A protein surface that mixes nonpolar side chains with charged ones poses a double problem: a binder must bury the former closely while leaving no charge or backbone group stranded without a partner. The site studied here, on pyridoxamine 5'-phosphate oxidase from a Gammaproteobacteria bacterium, presented such a mixture across helices, strands and loops. The binder was a nanobody of 116 residues, numbered sequentially along its chain rather than by an antibody convention. Nothing was measured: every structure, and every effect on binding, came from a model's prediction of the complex.

Target sequence: MTALNQQEKETFLSELHVGVLSVPQDGRGPLTAPIWYCYAPGESLRIMIGRDSRKAGLLEVGTRVSLCAQNEEPPYSYVTAEGPVESVRPGTDEDILELATRYLGEEDGKAYAESMPTGASLTVTIRPETWLAVDYSRR

Starting nanobody: QVQLVESGGGLVQPGGRLRLSCAASGFTRPILRMQWYRQSPGTERELVAAIAIMMGITDYGDSVKGRFTISRDNAKTTVYLEMNSLKPEDTATYYCSALAGRTQYWGRGTQVTVSS

Computed backbone of the complex, before any changes:
Amino acid sequence: MTALNQQEKETFLSELHVGVLSVPQDGRGPLTAPIWYCYAPGESLRIMIGRDSRKAGLLEVGTRVSLCAQNEEPPYSYVTAEGPVESVRPGTDEDILELATRYLGEEDGKAYAESMPTGASLTVTIRPETWLAVDYSRR
Amino acid sequence: QVQLVESGGGLVQPGGRLRLSCAASGFTRPILRMQWYRQSPGTERELVAAIAIMMGITDYGDSVKGRFTISRDNAKTTVYLEMNSLKPEDTATYYCSALAGRTQYWGRGTQVTVSS
């Protein structure tokens, strides 16, 4: 029975998944929501959020968050990466276009990105430090 | 058959609250963005609020920012507009709209009237 190694965890997270972000809240369960993300092995996670969103009010540099990616069909696997918010910056049109085309394809992604208001988003990077992975197909 | 059905409109006193709902059905393409617009007689429709699906990016008209909140249920088939601190100037027909693929769809509207 072999656990996922670090390269396998990073490769899984880099594949196309809708992630689930979990953000701590004082005195409440974490704020948990599905989210689009970008990730390449060895790099930081990158997400986008609305400037006026509840997530924006909770995320500042140093806030520790978790992002879980999973496959949706048996045999199941998941990978969670946990770490601090590394940066929060104004979102750019290029950031939106990259995420939209990744999840929607070139044509629909471009239409989606073009529909977005200027200046309404933040780009957040998260440094993965702690990893949890389960692959139920390995026994 | 694509449908957007608004509900929750009505008569409310100034300073009051109201919650609009928009139920989406019959879409064969993913809904990418949902919006609320409003229109008073003799005026152009104006954006009230919008939410980008998955990114969760919201946008609000200047006159409603801080008072209105757009949200979506977890099933992603219903979107809401929570309207707080309502003013007579908010009186209008409120329309739900959705971007699916590259096509914009519209509901029939629901009336909101704010008066004493």
């Amino acid at each position: 029975m072999t656990a996922l190694n670090q390269q396998e965890k990073e490769t899984f997270l880099s594949e196309l998944h809708v992630g689930v972000l979990s953000v701590p809240q004082d005195g409440r369960g974490p704020l948990t929501a599905p989210i689009w993300y970008c990730y390449a092995p060895g790099e930081s996670l990158r997400i986008m959020i609305g400037r006026d969103s509840r997530k924006a009010g909770l995320l500042e540099v140093g806030t520790r968050v978790s992002l879980c990616a999973q496959n949706e069909e048996p045999p199941y696997s998941y990978v969670t990466a946990e770490g601090p918010v590394e940066s929060v910056r104004p979102g750019t049109d290029e950031d939106i276009l990259e995420l939209a085309t990744r999840y929607l394809g070139e044509e629909d992604g471009k239409a989606y990105a073009e529909s977005m208001p200027t200046g309404a988003s933040l780009t957040v990077t998260i440094r993965p430090e702690t990893w949890l992975a389960v692959d139920y197909s390995r026994r | 058959q694509v449908q957007l059905v608004e509900s929750g409109g009505g008569l409310v006193q100034p300073g009051g609250r109201l919650r609009l709902s928009c139920a989406a059905s019959g879409f064969t393409r993913p809904i990418l963005r949902m919006q609320w617009y409003r229109q008073s007689p003799g005026t152009e429709r104006e954006l009230v609020a919008a939410i980008a699906i998955m990114m969760g990016i919201t946008d609000y008209g200047d006159s409603v920012k801080g008072r209105f909140t757009i949200s979506r249920d977890n099933a992603k088939t219903t979107v809401y507009l929570e309207m707080n601190s309502l003013k007579p100037e908010d009186t209008a027909t409120y329309y739900c709209s959705a971007l699916a693929g590259r096509t914009q769809y519209w509901g029939r509207g629901t009336q909101v009237t704010v008066s004493s």

Each mutant was made from the best design so far, called the template, and was compared with it. The starting nanobody, which the model could not place on the target with confidence, was the first template.

The first mutant, L32->R/L99->G, was disfavored by the calculation. It put a charge in place of a leucine in CDR1 and removed a leucine side chain from CDR3. Neither template nor mutant had a reliable binding mode, so no contact could account for the difference.

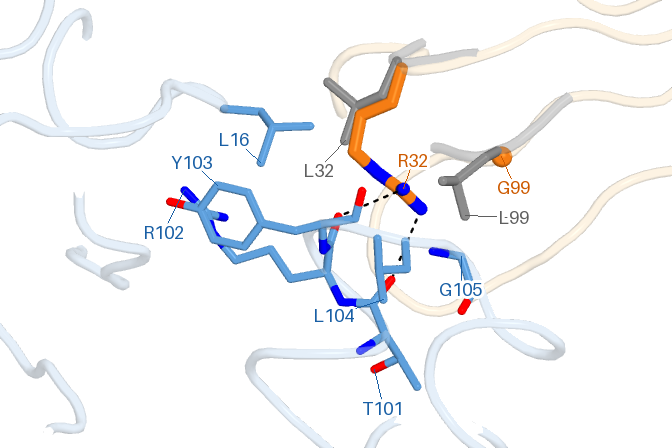
L32->R/L99->G near target L16 and T101 to G105, with the old binder superimposed on the new pose; in the close-ups, old side chains are gray, new ones orange and target residues blue. Each close-up shows one of several predicted models, with close polar atoms joined by dashes; the text goes by what most predictions agree on, which may be fewer bonds.

I57->L/R102->N came out behind in the prediction. The CDR2 substitution moved a branch point in a nonpolar side chain, while the CDR3 substitution exchanged a long cation for a short amide. The nanobody's placement remained uncertain, and the two effects could not be separated.

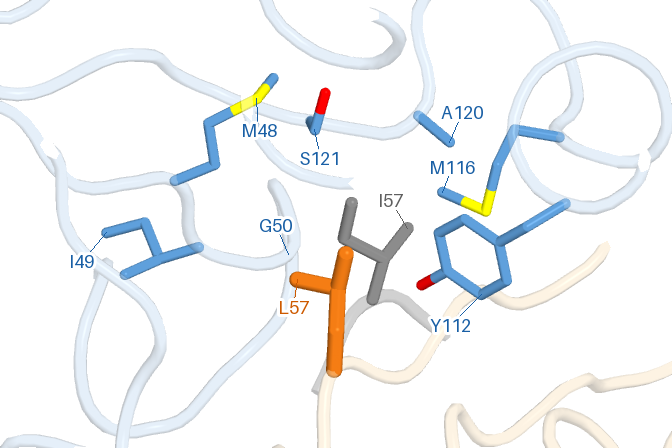
I57->L, with target M48, I49, G50, Y112, M116, A120 and S121.

D59->N, in CDR2, scored below the template. Turning a carboxylate into an amide removes a charge with little change of shape, but without a settled complex there was no telling why this mattered.

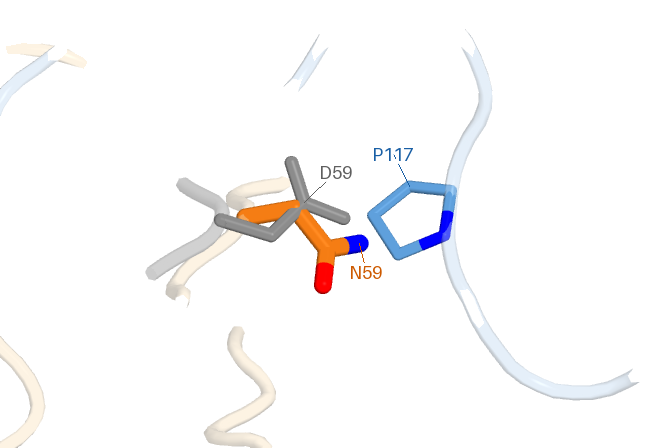
D59->N beside target P117.

I57->Y/D59->T was predicted to weaken binding. An aromatic ring and a small hydroxyl-bearing side chain in CDR2 still left the model unsure where the nanobody belonged, and the starting sequence remained the template.

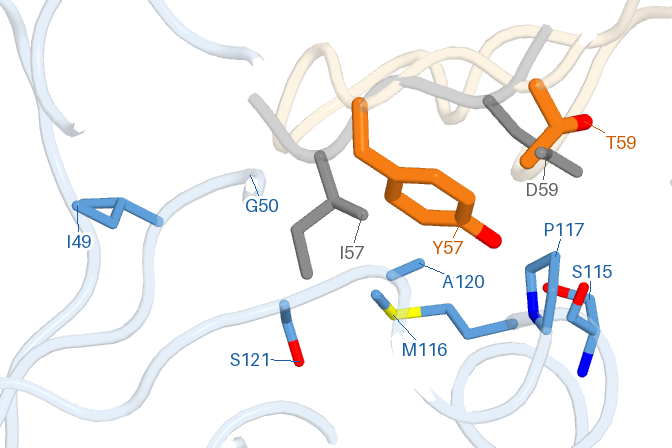
I57->Y/D59->T, with target I49, G50, S115 to P117, A120 and S121.

L32->M was predicted to boost binding greatly, and this mutant became the template. With leucine at this CDR1 position there had been no dependable complex; now a defined one appeared, in which the methionine lay against target W36, L104 and Y112. Methionine is about as large as leucine, but it is unbranched and flexible, and its sulfur sits well beside aromatic rings. It probably reached between these target side chains in a way that the forked leucine could not.

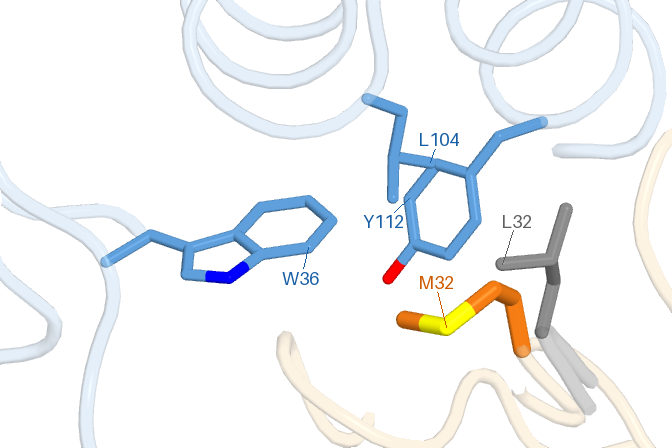
L32->M among target W36, L104 and Y112.

R33->K/M55->F came out ahead in the prediction and was carried forward. In CDR1, lysine kept the hydrogen bond that arginine had made to the backbone of target S115, though it gave up the packing against that residue. In CDR2, phenylalanine occupied the same hydrophobic pocket as methionine, lined by target W36, M48, I96, L99 and Y112, and preserved the main-chain hydrogen bond to target G50. Nearby, binder I57 lost touch with target A120. A rigid ring may have filled the pocket better, but no new contact explained the gain, and neither substitution was tested alone.

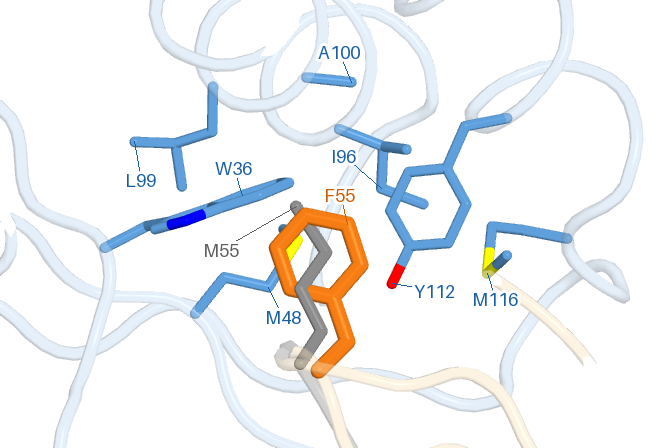
M55->F, surrounded by target W36, M48, I96, L99, A100, Y112 and M116.

F55->H/I57->F scored far below the template. Binder F55 had been sitting in the hydrophobic pocket and I57 had rested on target P117 and S121; after these CDR2 substitutions, the complex was no longer reliably predicted. Burying a polar imidazole among nonpolar groups is costly, and a phenyl ring may have been too bulky at position 57. Either could have been responsible.

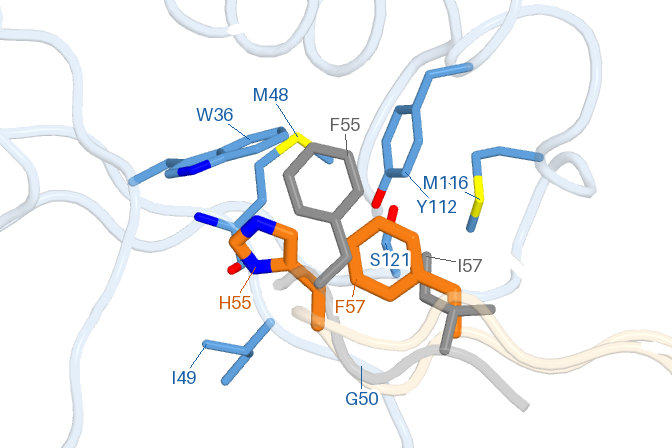
F55->H/I57->F, with target W36, M48 to G50, Y112, M116 and S121.

K33->S/A52->V was strongly disfavored by the calculation, which lost confidence in the binding mode. Serine was probably too short to reach the backbone of target S115 as lysine had. In CDR2, binder A52 had tucked its methyl group against target Y112 and M116, where a branched valine may not have fitted. The pairing left open which change did the harm.

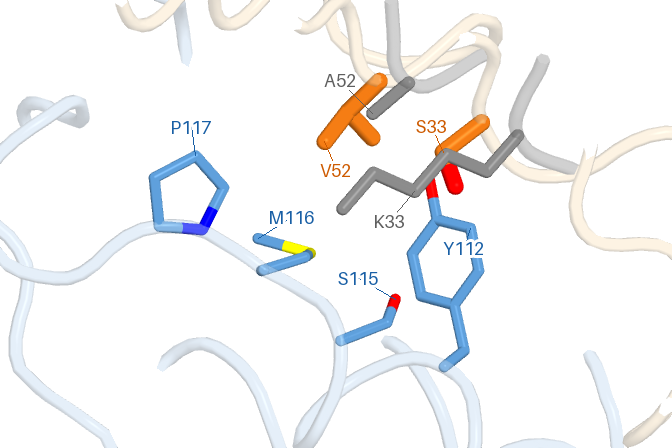
K33->S/A52->V near target Y112, S115, M116 and P117.

R102->G was predicted to diminish binding. The CDR3 arginine had lain along target E107 and A111 and formed a salt bridge with E107, whereas glycine only grazed target D108 and A111. The complex survived, which suggested that this cation reinforced the interface on an acidic stretch of helix without being indispensable.

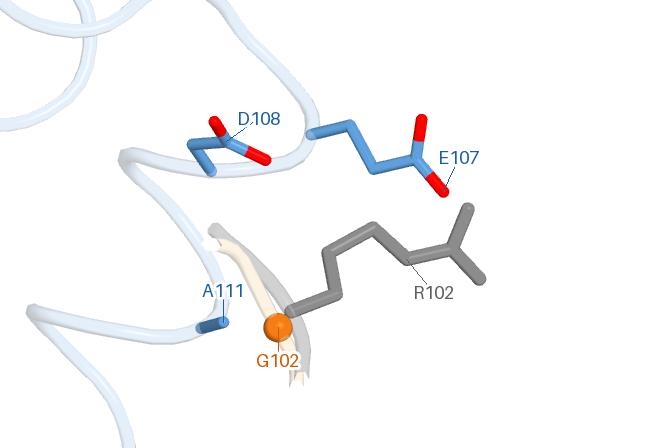
R102->G opposite target E107, D108 and A111.

G101->N, at the adjacent CDR3 position, also came out behind in the prediction. Glycine had brushed target D108 and A111, and asparagine kept only a faint contact with D108. Elsewhere, the backbone of binder M32 gained a hydrogen bond to target Y112 and binder R102 gained packing on target D108, but binder R29 lost its salt bridge to D108. The added side chain seemed to have rearranged the contacts around this aspartate at a net cost.

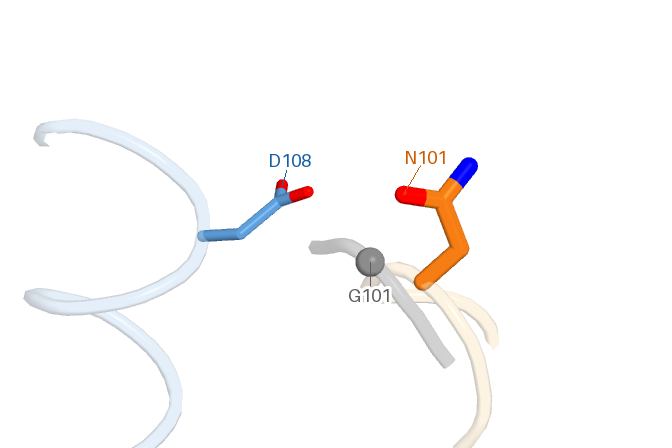
G101->N beside target D108.

G101->E/R102->Y was predicted to weaken binding severely and gave no trustworthy complex. It removed the arginine that had paired with target E107 and placed a carboxylate where glycine had lain close to target D108. Charge repulsion was a plausible cause, although the tyrosine's bulk or the loss of glycine's flexibility could also have contributed.

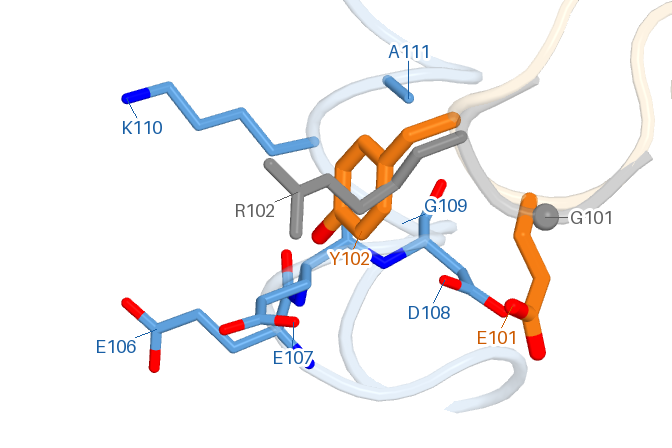
G101->E/R102->Y, superimposed on the template's pose, with target E106 to A111.

K33->Y/F55->M scored far below the template, and the nanobody's position again became uncertain. The lysine that had bonded to the backbone of target S115 was gone, as was the ring in the hydrophobic pocket. Methionine had occupied that pocket in an earlier template, so suspicion fell mainly on the tyrosine, which is stiffer and broader than arginine or lysine. No single mutant checked this inference.

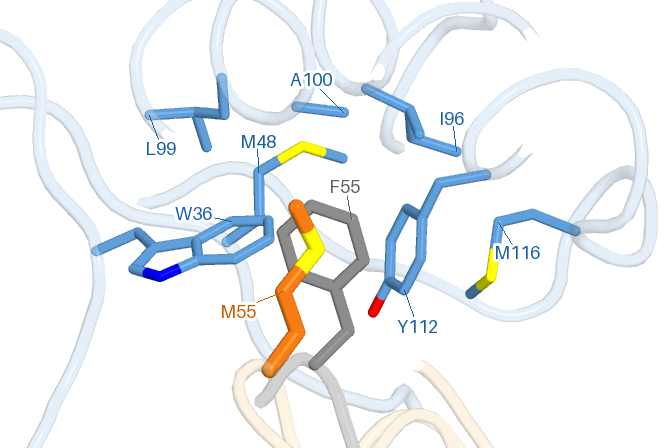
F55->M, with target W36, M48, I96, L99, A100, Y112 and M116.

P30->Q/G56->Y was favored by the calculation and became the template. Position 30, in CDR1, made no persistent contact with the target as either proline or glutamine. In CDR2, glycine had likewise made none, but tyrosine hydrogen-bonded to the backbone of target P34, packed against target K55 and formed a main-chain hydrogen bond with target G50. The backbone of binder M32 also gained a hydrogen bond to target Y112, and binder R102 came to rest on target D108. The contacts pointed to the tyrosine, which can supply both a flat packing surface and a polar tip, but an indirect effect of removing the proline could not be excluded.

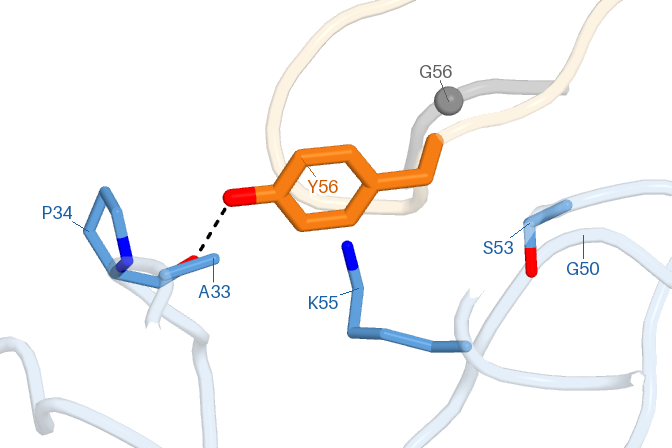
G56->Y, with target A33, P34, G50, S53 and K55.

I57->L, this time on its own, was predicted to diminish binding sharply. Isoleucine had packed against target P117, and its isomer left no well-defined complex. That modest contact hardly explained so large an effect. Branching next to the backbone may have helped to hold CDR2 in shape, an idea consistent with the earlier mutants bearing leucine, tyrosine or phenylalanine here.

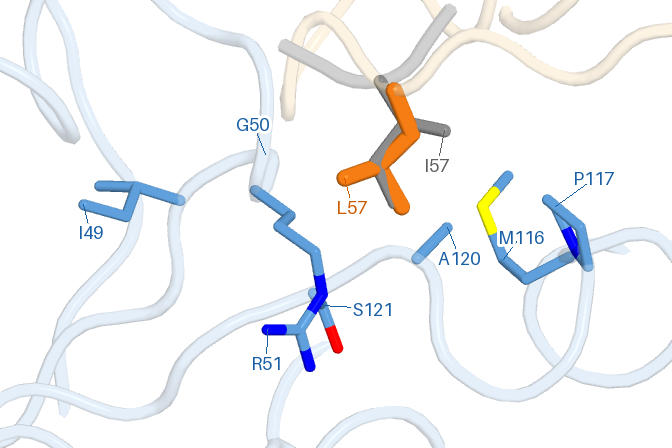
I57->L near target I49 to R51, M116, P117, A120 and S121.

M54->R/F55->Y came out far behind in the prediction, with no secure placement on the target. In CDR2, M54 had covered target P34, I35 and W36, while F55 had filled the pocket, now touching target A100 as well. The substitutions brought a charge and a hydroxyl group to these nonpolar surfaces. Either might have been costly to strip of water, and their separate effects were unknown.

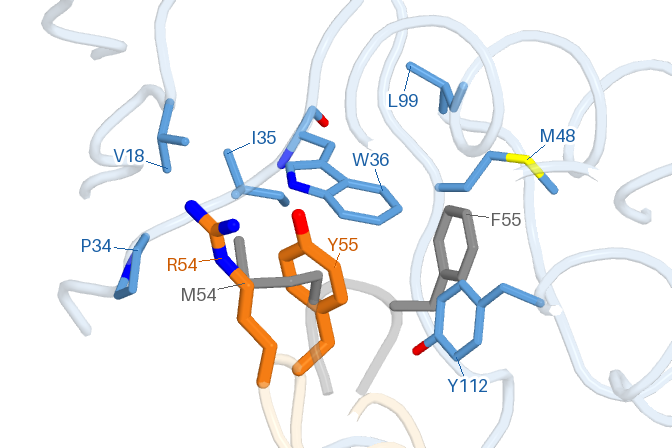
M54->R/F55->Y, superimposed on the template's pose, with target V18, P34 to W36, M48, L99 and Y112.

M32->V was heavily disfavored by the calculation. Methionine had packed against target W36, L104 and Y112, with its backbone hydrogen-bonded to Y112; with valine, the model could no longer settle on a complex. Since leucine had not supported one either, hydrophobicity alone seemed insufficient at this CDR1 position. Reach and an unbranched shape were the likelier requirements.

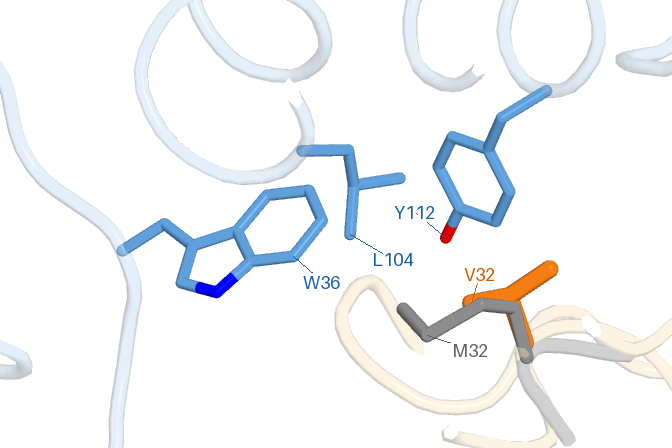
M32->V among target W36, L104 and Y112.

Y56->F/G101->N was predicted to weaken binding markedly, and the binding mode became unreliable. Binder Y56 had engaged target P34, G50 and K55, and phenylalanine lacked the hydroxyl for the hydrogen bond to the P34 backbone. Asparagine at binder position 101 had already been unfavorable alone, though it had then left the complex intact. Because glycine at position 56 had also allowed a complex, the trouble may have been a bulky ring without its polar anchor, compounded by the CDR3 change.

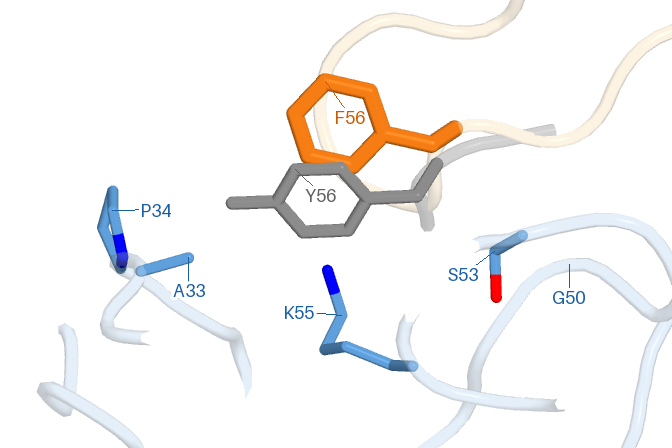
Y56->F, with target A33, P34, G50, S53 and K55.

The best design overall was therefore the template carrying P30->Q/L32->M/R33->K/M55->F/G56->Y. It scored far above the starting nanobody, and its interface was predicted with confidence.

Final nanobody: QVQLVESGGGLVQPGGRLRLSCAASGFTRQIMKMQWYRQSPGTERELVAAIAIMFYITDYGDSVKGRFTISRDNAKTTVYLEMNSLKPEDTATYYCSALAGRTQYWGRGTQVTVSS

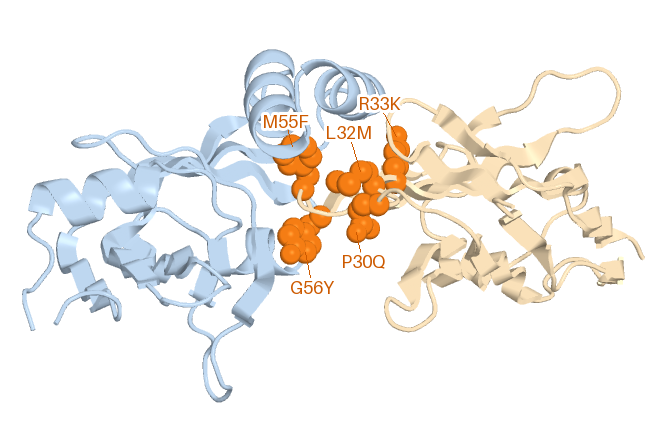
The whole final complex, with the target pale blue, the binder pale orange and the side chains that differ from the start as orange spheres.

Taken together, the predictions favored a closely fitted nonpolar center around target W36 and Y112. The clearest preference was for flexible, unbranched methionine at binder position 32. The best design completed that center with a small alanine at 52, methionine at 54, phenylalanine in the pocket at 55 and leucine at 99, while the β-branched isoleucine at 57 was preferred against target P117.

Around this center, the predictions favored polar groups matched to particular partners: lysine at binder position 33 reaching the backbone of target S115, tyrosine at 56 reaching the backbone of target P34, and main-chain hydrogen bonds from 55 and 56 to target G50. The acidic target residues E107 and D108 were met by arginines at binder positions 29 and 102, with glycine preferred at 101.

The calculation disfavored branched side chains at binder position 32, leucine at 57, asparagine at 101 and loss of the arginine at 102. On the weaker evidence of double mutants, it also argued against polar or charged groups at 54 and 55, short or aromatic side chains at 33, extra bulk at 52, a ring without a hydroxyl at 56, and a negative charge facing the target's acidic helix.